# Reshaping an antibody interface against a bacterial four helix bundle protein

The target, a bacterial four helix bundle protein: MAKIASHKELAVWNNAMDAAMKIFEMTKSFPVEEKYSMVDQMRRSSRSVAANLAEAWRRRRYEAAFTAKLNDAEAEATEVQTWIELAFRCGYVDQNAAAELDQAYEHIIGQIVTMIRQPEKWTVGDRTGGKG

The starting antibody Fv, with heavy and light variable domains: VH: EVQLQESGPSLVKPSQTLSLTCSVTGDSIEFRIWSWIRKFPGNKLEYMGYINYGGDTLYHPSLKSRISITRDTSKNQHYLQLSSVTTEDTATYYCANIQEGYWGEGTLVTVSA VL: DIVLTQSPATLSVTPGDSVSLSCRASQSVDEELHWYQQKSHESPRLLIKYASKLMSGIPSRFSGSGSGTDFTLSINSVETEDFGMYFCQQVDVFPLTFGGGTKLEIK

In silico complex, binder last:
């Protein structure tokens, strides 16, 4: 089995990056009064999913650190789903666009949950102690 | 509607560089991951690699020394180059976005003396 | 690389038959598996993503099941338009990989 050399080889990270770019594009059309509120929050949380996944990858030598960053990524993905629903209810996005992005984040959450439940698939056995 | 179209020479000589263009309409290429896949005679499919929103690439390890995927966002195109080709590189080449299931029509490239 | 083994290599059926196509992965890919149909001289058409999610516009006679290492594409009451090649693809870890295909042909 080929050894994964970079977080960029993880499908979940690529899915999170793609979804974040869809959020970026979608929020360009939101009303200007949302620029420093809903737009800012949606872009922050969507980008944080990918960032936390990359960080989890780099912390994979310590299962607890790996799992903690995955929990953070899951929480941010759930936050994005909340913002997508609010954007739909505010009339900023149509039903099909909202459903597509919600399903994308639901899939990402499923990937993260599976990684948390089977950390041995992703973690390495060499431990040298904790570090920040 | 998103559409992908491959273009380039259908015949390439051994040791030359195969060069293909994927033209995308209906979406901006800078916001998605774009892949190249080839189908050999005998129906074997091989994932070759991708270019992402930031211009970063990831290549199949067996092709890493010969492959280059690039893009021009102003033309909404991305490109495949495969150097030092042999007859074993004869295949139908597709550009695709895997997550959404968008595939080009494919272009057959024959490598022959 | 994750190897996907499809069976049978060829399946000969009469329109109206129901069939199941198998894809087996060399290691778990969870639900990260896609199914494609490819007819002669056409590009692959995504039928099912993530093992069981039917794509919009695909007839409901198609369904997918499985997780981990064993996956099945089912076609209930095959129609003449369904003949062609079927491929599975794992989308869990790069490089993404495809199965060798199953040819569905008229008996």
């Amino acid at each position: 089995m080929a050894k994964i050399a970079s977080h960029k080889e993880l499908a979940v990270w690529n899915n999170a990056m793609d979804a974040a770019m869809k959020i970026f594009e979608m929020t360009k059309s939101f009303p200007v009064e949302e620029k420093y509120s809903m737009v800012d929050q949606m872009r922050r949380s969507s980008r944080s999913v990918a960032a936390n996944l990359a960080e989890a990858w780099r912390r994979r030598r310590y299962e607890a650190a790996f799992t903690a960053k995955l929990n953070d990524a899951e929480a941010e993905a759930t936050e994005v789903q909340t913002w997508i629903e609010l954007a739909f209810r505010c009339g900023y996005v149509d039903q099909n666009a909202a459903a597509e992005l919600d399903q994308a984040y639901e899939h990402i959450i499923g990937q993260i949950v599976t990684m948390i439940r089977q950390p041995e698939k992703w973690t390495v056995g060499d431990r040298t102690g904790g570090k920040g | 509607e998103v559409q992908l179209q491959e273009s380039g020479p259908s015949l390439v000589k051994p040791s030359q560089t195969l060069s293909l263009t994927c033209s995308v309409t209906g979406d901006s290429i800078e916001f998605r991951i774009w892949s190249w896949i080839r189908k050999f005679p005998g129906n074997k499919l091989e994932y070759m690699g991708y270019i992402n929103y930031g211009g970063d690439t990831l290549y199949h390890p067996s092709l890493k020394s010969r492959i280059s995927i690039t893009r021009d966002t102003s033309k909404n195109q991305h490109y495949l180059q495969l150097s030092s080709v042999t007859t074993e590189d004869t295949a139908t080449y597709y550009c695709a976005n895997i997550q959404e299931g968008y595939w080009g029509e494919g272009t057959l490239v024959t490598v022959s003396a | 690389d994750i190897v996907l083994t499809q069976s049978p290599a060829t399946l000969s059926v009469t329109p109206g038959d129901s069939v199941s196509l198998s894809c087996r992965a060399s290691q778990s890919v969870d639900e990260e598996l896609h199914w494609y149909q490819q007819k002669s001289h056409e590009s692959p058409r995504l039928l099912i993503k993530y093992a069981s999610k039917l794509m919009s516009g695909i007839p409901s006679r198609f369904s997918g099941s499985g997780s981990g290492t064993d996956f099945t594409l089912s076609i209930n009451s095959v129609e003449t338009e369904d003949f062609g090649m079927y491929f599975c693809q794992q989308v869990d870890v790069f490089p993404l990989t495809f199965g060798g295909g199953t040819k569905l042909e008229i008996k």

The site is mostly helical. The heavy chain faces a stretch from target K8 to E25, where M17, M21 and F24 lie among polar and charged residues. The light chain meets the target's N-terminal region and a second stretch from Q103 to W122.

Residues are numbered sequentially along each chain, not by an antibody scheme. All structures and outcomes here are computed rather than measured, so read every effect on binding as a prediction.

## Trial 1: heavy F31W/light Y50D

What follows from a larger ring in CDR-H1 together with an acid in CDR-L2?

Prediction: A large loss, so the starting design remains the current lead. Heavy F31 rests against target M21, F24 and E25, and light Y50 against target H107. The variant cannot be placed reliably on the target. Crowding by tryptophan or removal of the tyrosine ring could be responsible, but the trial cannot separate them.

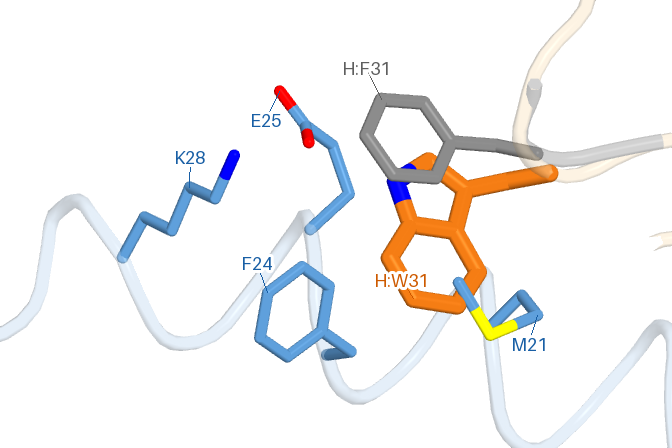
Heavy F31W laid onto the earlier design's pose, with the old side chain gray, the new one orange, and target M21, F24, E25 and K28 blue. Dashes in these pictures mark polar contacts in a single prediction; the discussion ignores those that don't recur across predictions.

## Trial 2: heavy L58V

How does the shorter valine compare with leucine in CDR-H2?

Prediction: The variant is less likely to bind, by the model, and is dropped. Heavy L58 lies against target E9. Valine may fall short of that residue, though the modelled complex is too uncertain to show it.

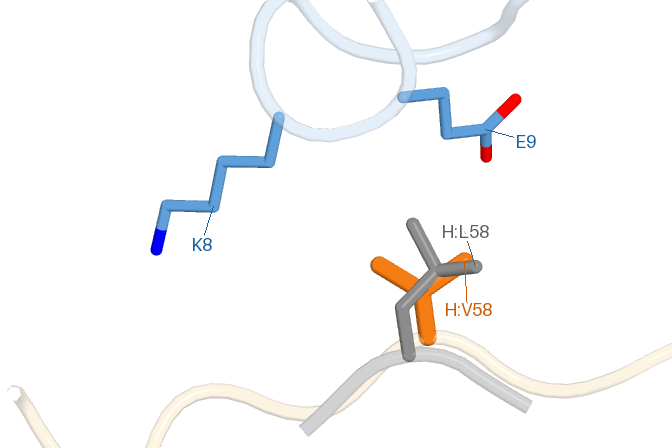
Heavy L58V beside target K8 and E9.

## Trial 3: heavy L58I/light S28G

What about isoleucine at that position, with glycine in CDR-L1?

Prediction: The pair brings a predicted loss, and neither change is kept. In the current lead, heavy L58 touches target E9 and the light S28 backbone hydrogen-bonds to target K121. The variant has no dependable pose. Isoleucine branches closer to the backbone and glycine can loosen a loop, so either might contribute.

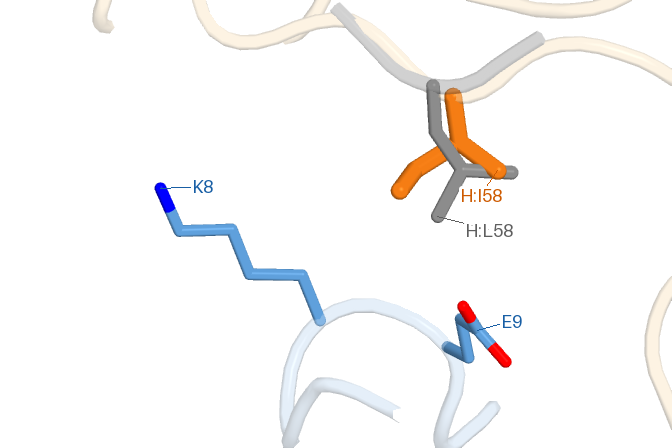
Heavy L58I beside target K8 and E9.

## Trial 4: light D92I

What happens when an acid in CDR-L3 becomes hydrophobic?

Prediction: A gain, making this the current lead. Light D92 forms a salt bridge with target K121. Isoleucine instead leans on target W122, while preserving the backbone hydrogen bond to target A11. Elsewhere, light S28 adds a hydrogen bond to target K121, and light K53 loses its bond to target Q103. Covering the tryptophan plausibly outweighs the salt bridge, especially as the lysine has other partners.

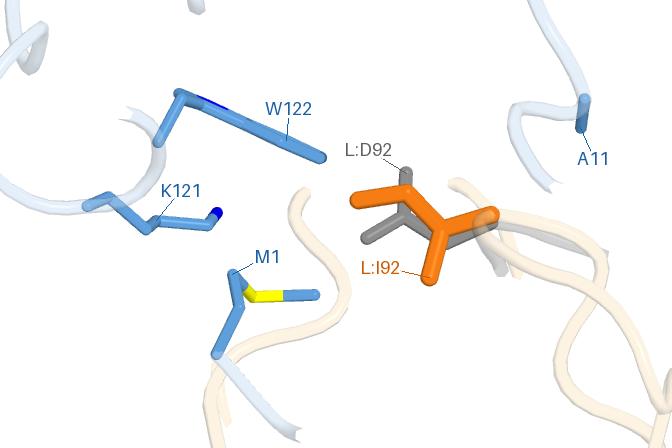
Light D92I among target M1, A11, K121 and W122.

## Trial 5: light E32N

How does a shorter, neutral side chain fare here in CDR-L1?

Prediction: By the model, binding is far less likely, so glutamate stays. Light E32 hydrogen-bonds to target H107 and Q111 and also presses against the latter. No trustworthy complex emerges with asparagine, which may lack the reach or charge these interactions need.

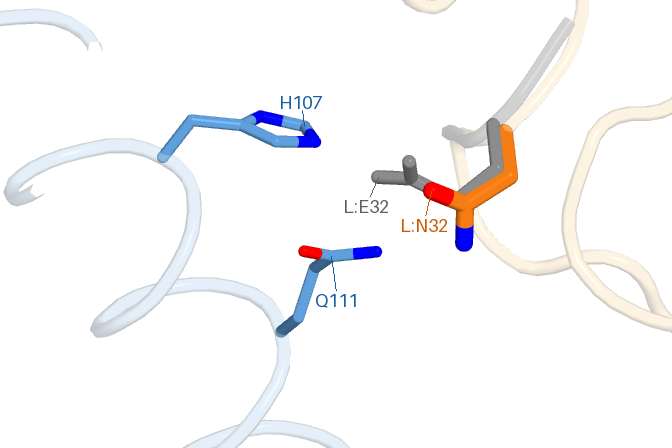
Light E32N laid onto the earlier design's pose, near target H107 and Q111.

## Trial 6: light Q27V

What does replacing a CDR-L1 amide with valine do?

Prediction: Binding is about as likely as before, and the current lead stands. Light Q27 touches target M1 and A2 and hydrogen-bonds to the A2 backbone. Valine retains only the methionine contact, and light I92 now meets target M1 too. The hydrogen bond at this tip of the target appears dispensable.

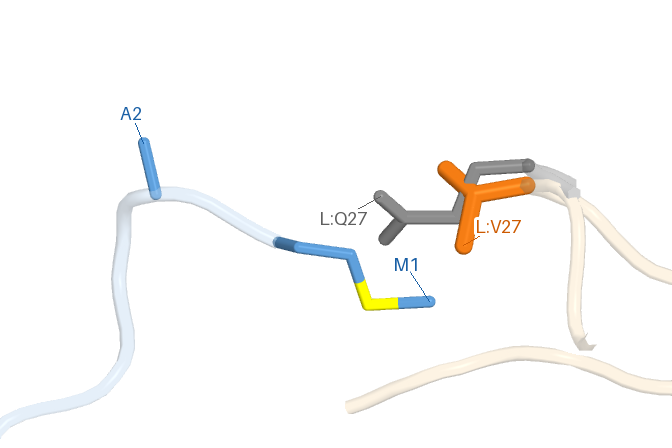
Light Q27V beside target M1 and A2.

## Trial 7: heavy F31I

What if the CDR-H1 phenyl ring becomes a branched aliphatic group?

Prediction: No appreciable difference, so the change is not adopted. Isoleucine still meets target M21 and E25 but gives up phenylalanine's contact with target F24. Reaching that ring seems to add little.

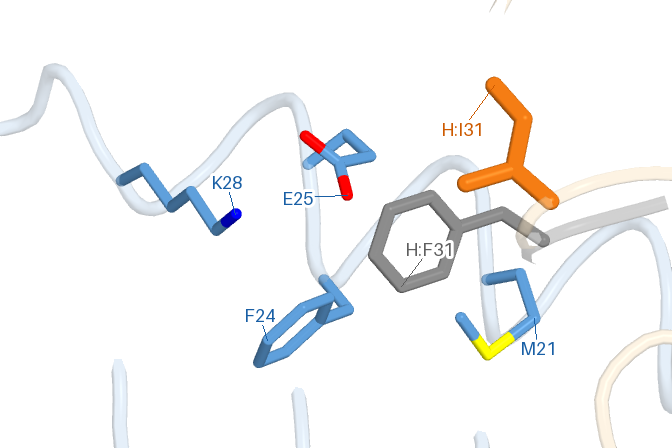
Heavy F31I facing target M21, F24, E25 and K28.

## Trial 8: light Y50R

How does arginine compare with tyrosine in CDR-L2?

Prediction: The result is a predicted loss, and tyrosine stays. Both side chains lie against target H107, but a neutral ring may suit histidine better than a positive charge does. The heavy chain's contacts also shift, blurring the cause. Heavy Q99 loses its hydrogen bond to target N15 and its contact with target D18, heavy E100 no longer sits near that aspartate, and heavy Y50 gains contact with target N14.

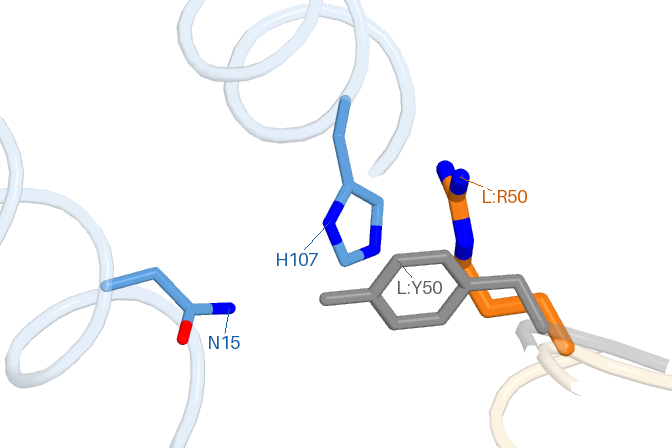
Light Y50R near target N15 and H107.

## Trial 9: heavy F31S

What does a small, polar serine do in place of the CDR-H1 phenylalanine?

Prediction: The likelihood of binding is essentially unchanged, as is the current lead. Packing against target M21, F24 and E25 gives way to glancing contact with target D18, M21 and E25, and heavy Q99 loses its hydrogen bond to target N15. As isoleucine also suggests, a ring can look well seated yet contribute little.

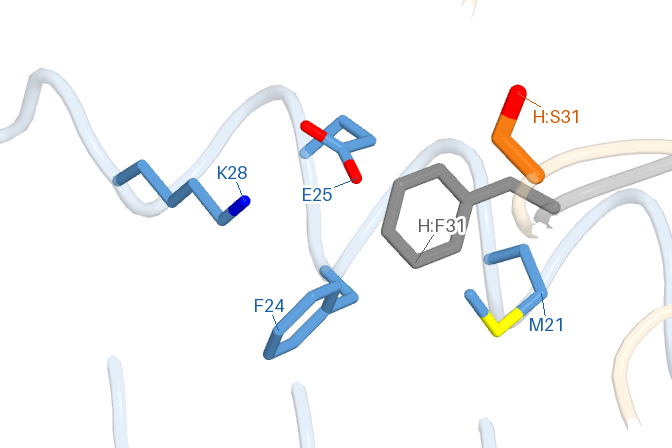
Heavy F31S facing target M21, F24, E25 and K28.

## Trial 10: heavy R32T

What comes of removing a positive charge from CDR-H1?

Prediction: Neither gain nor loss, and arginine is retained. Heavy R32 sits near the similarly charged target K22, whereas threonine only grazes target D18. Heavy Q99 also loses contact with that aspartate. Any repulsion relieved may be weak, or offset by the lost packing.

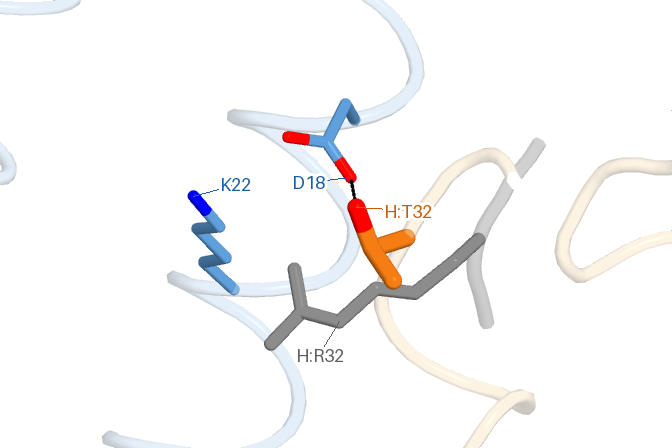
Heavy R32T near target D18 and K22.

## Trial 11: heavy Y53W

How does a larger aromatic group fare in CDR-H2?

Prediction: The variant is about level with the current lead and does not replace it. Tryptophan covers target M17 and M21 just as tyrosine does, and heavy R32 is no longer close to target K22. The extra ring surface finds no new partner, which may explain the tie.

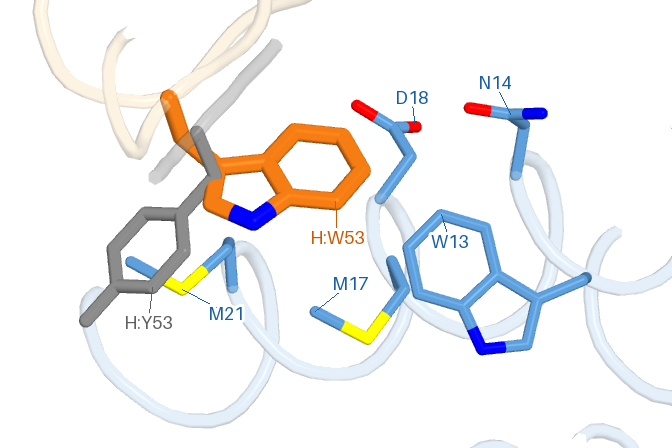
Heavy Y53W facing target W13, N14, M17, D18 and M21.

## Trial 12: heavy Y53H/light F94Y

What results from a smaller ring in CDR-H2 and an added hydroxyl in CDR-L3?

Prediction: This design is more likely to bind, by the model, and both changes enter the current lead. Heavy H53 keeps the contacts with target M17 and M21 and adds a hydrogen bond to target D18. Light Y94 preserves phenylalanine's backbone hydrogen bond to target E9 and its packing with E9 and N14, and also touches target A11.

Meanwhile, light I92 reaches target M1, and heavy Q99 lets go of target N15 and D18. Rings with polar groups may suit this mixed surface, but neither change can be credited alone.

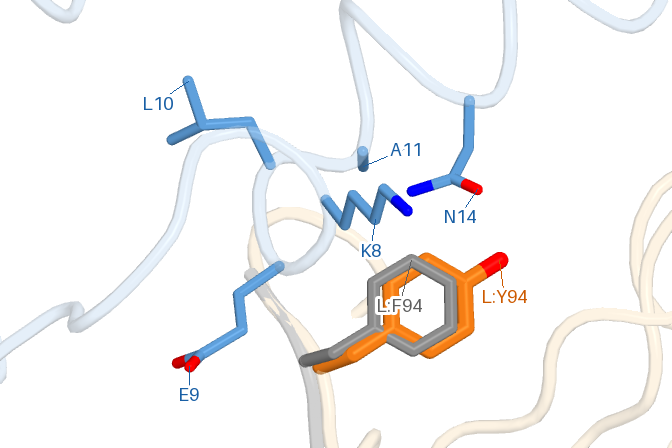
Light F94Y among target K8, E9, L10, A11 and N14.

## Trial 13: heavy L58Q

What if the CDR-H2 leucine becomes a polar amide?

Prediction: A loss, so leucine remains. Its packing against target E9 dwindles to a brush with target K8 and E9, and heavy H53 loses its hydrogen bond to target D18. Taken with the valine result, this suggests that leucine's shape and nonpolar surface both matter.

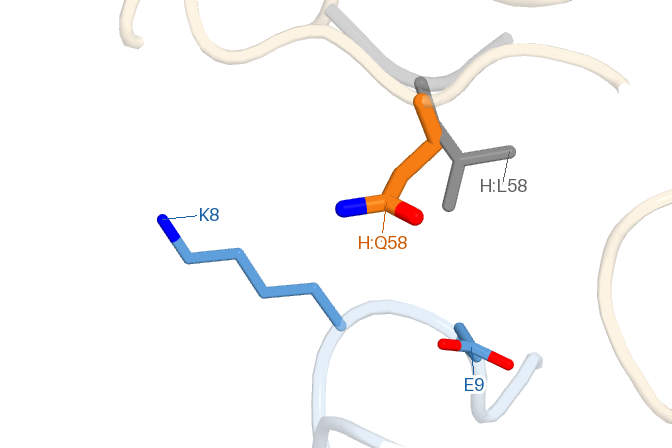
Heavy L58Q beside target K8 and E9.

## Trial 14: heavy I33L

What is the effect of moving a side-chain branch in CDR-H1?

Prediction: The swap yields a predicted gain and joins the current lead. Both isomers rest against target N14, so the contacts do not explain the difference. Leucine may simply fit the space more comfortably.

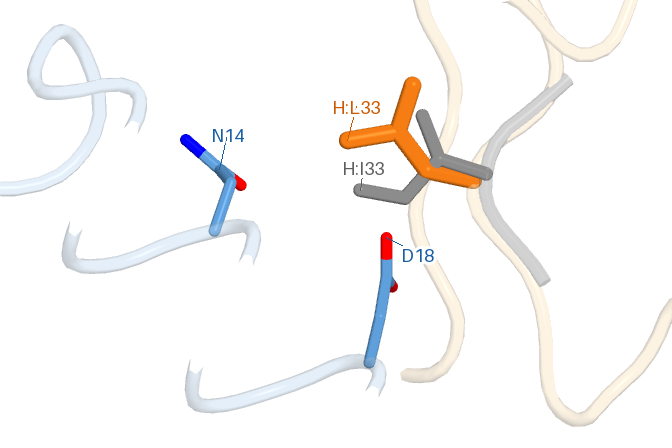
Heavy I33L near target N14 and D18.

## Trial 15: light Y94R

How does a positive charge fare in place of the CDR-L3 tyrosine?

Prediction: The model makes binding much less likely, and the change is discarded. Light Y94 lies across target E9, A11 and N14, with its backbone bonded to that of E9. Arginine could in principle pair with the glutamate, but the variant finds no reliable placement. A flat ring, which phenylalanine also offers, probably supports this part of the interface.

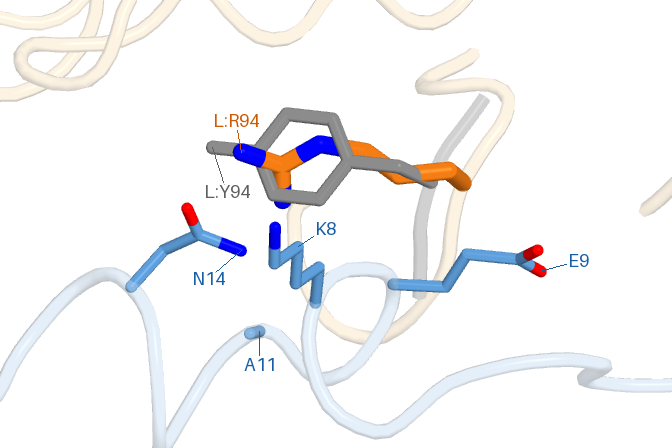
Light Y94R among target K8, E9, A11 and N14.

## Trial 16: heavy L33N/D56W

What follows from an amide in CDR-H1 and a tryptophan in CDR-H2?

Prediction: A large loss, and neither change carries forward. Heavy L33 sits against target N14, while asparagine only skims target D18. Heavy W56 touches target K8 but cannot form aspartate's salt bridge with it.

Heavy L58 gains contact with target K8, yet heavy Y50 loses its hydrogen bond to that residue's backbone, and heavy F31 leaves target M21 and F24. The heavy chain appears to sit differently, through either change or both.

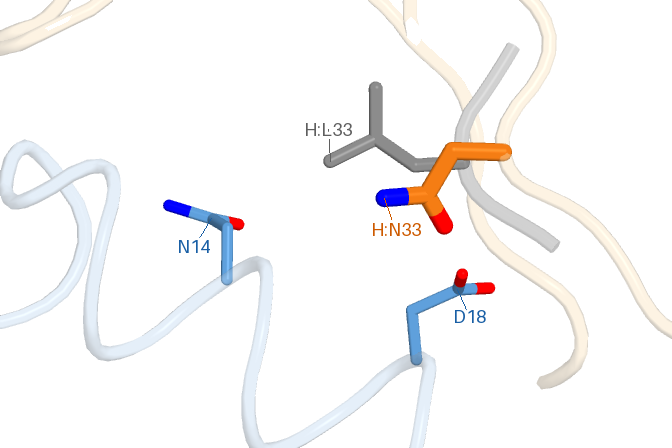
Heavy L33N near target N14 and D18.

## Trial 17: light Q27Y

What does an aromatic ring do in place of the CDR-L1 glutamine?

Prediction: Modelled binding holds steady, and the current lead is retained. Tyrosine keeps the contact with target M1 and exchanges the hydrogen bond to the target A2 backbone for packing against target K121. As with valine, the position seems tolerant.

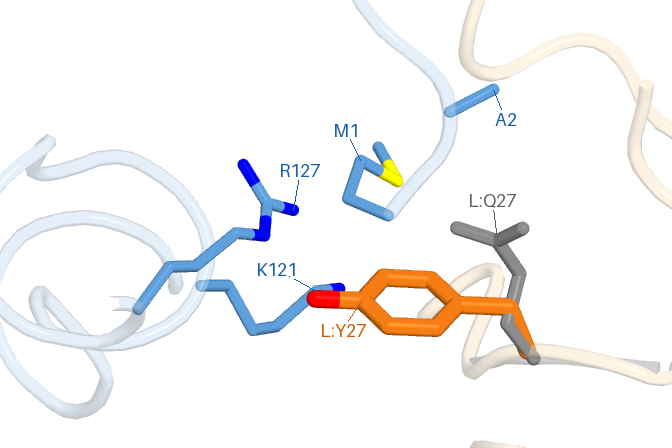
Light Q27Y near target M1, A2, K121 and R127.

## The final design: heavy I33L/Y53H and light D92I/F94Y

The best design overall comes from trial 14: VH: EVQLQESGPSLVKPSQTLSLTCSVTGDSIEFRLWSWIRKFPGNKLEYMGYINHGGDTLYHPSLKSRISITRDTSKNQHYLQLSSVTTEDTATYYCANIQEGYWGEGTLVTVSA VL: DIVLTQSPATLSVTPGDSVSLSCRASQSVDEELHWYQQKSHESPRLLIKYASKLMSGIPSRFSGSGSGTDFTLSINSVETEDFGMYFCQQVIVYPLTFGGGTKLEIK

By the model, it is far more likely to bind than the starting design, although its interface is predicted with only moderate confidence.

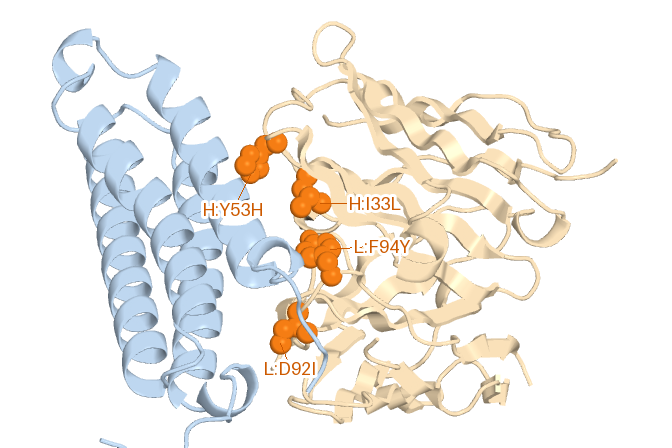
The whole final complex, with the target pale blue, the binder pale orange, and the side chains of heavy I33L/Y53H and light D92I/F94Y as orange spheres.

## What this target wants from a binder

The predictions favor a CDR-L3 whose backbone bonds to target E9 and A11, with hydrophobic isoleucine at light 92 against target W122 and an aromatic ring at light 94. Around target H107 and Q111, they favor glutamate at light 32 and tyrosine at light 50. Light S28 and D30 provide polar partners for target K121, though neither is tested alone.

On the heavy chain, leucine is preferred at 33, against target N14, and at 58, against target E9. A ring at heavy 53 covers target M17 and M21. Histidine there is supported only alongside light Y94, and its hydrogen bond to target D18 is absent from the final model. The salt bridge from heavy D56 to target K8 looks worth preserving, although that evidence also comes from paired changes.

Heavy 31, heavy 32 and light 27 tolerate the single changes tried, without predicted gain. The predictions argue against arginine at light 50 or 94, asparagine at light 32, and valine or glutamine at heavy 58. They also disfavor the combinations heavy F31W/light Y50D, heavy L58I/light S28G and heavy L33N/D56W. Across this site, a well-fitted shape appears to count for more than added bulk or charge.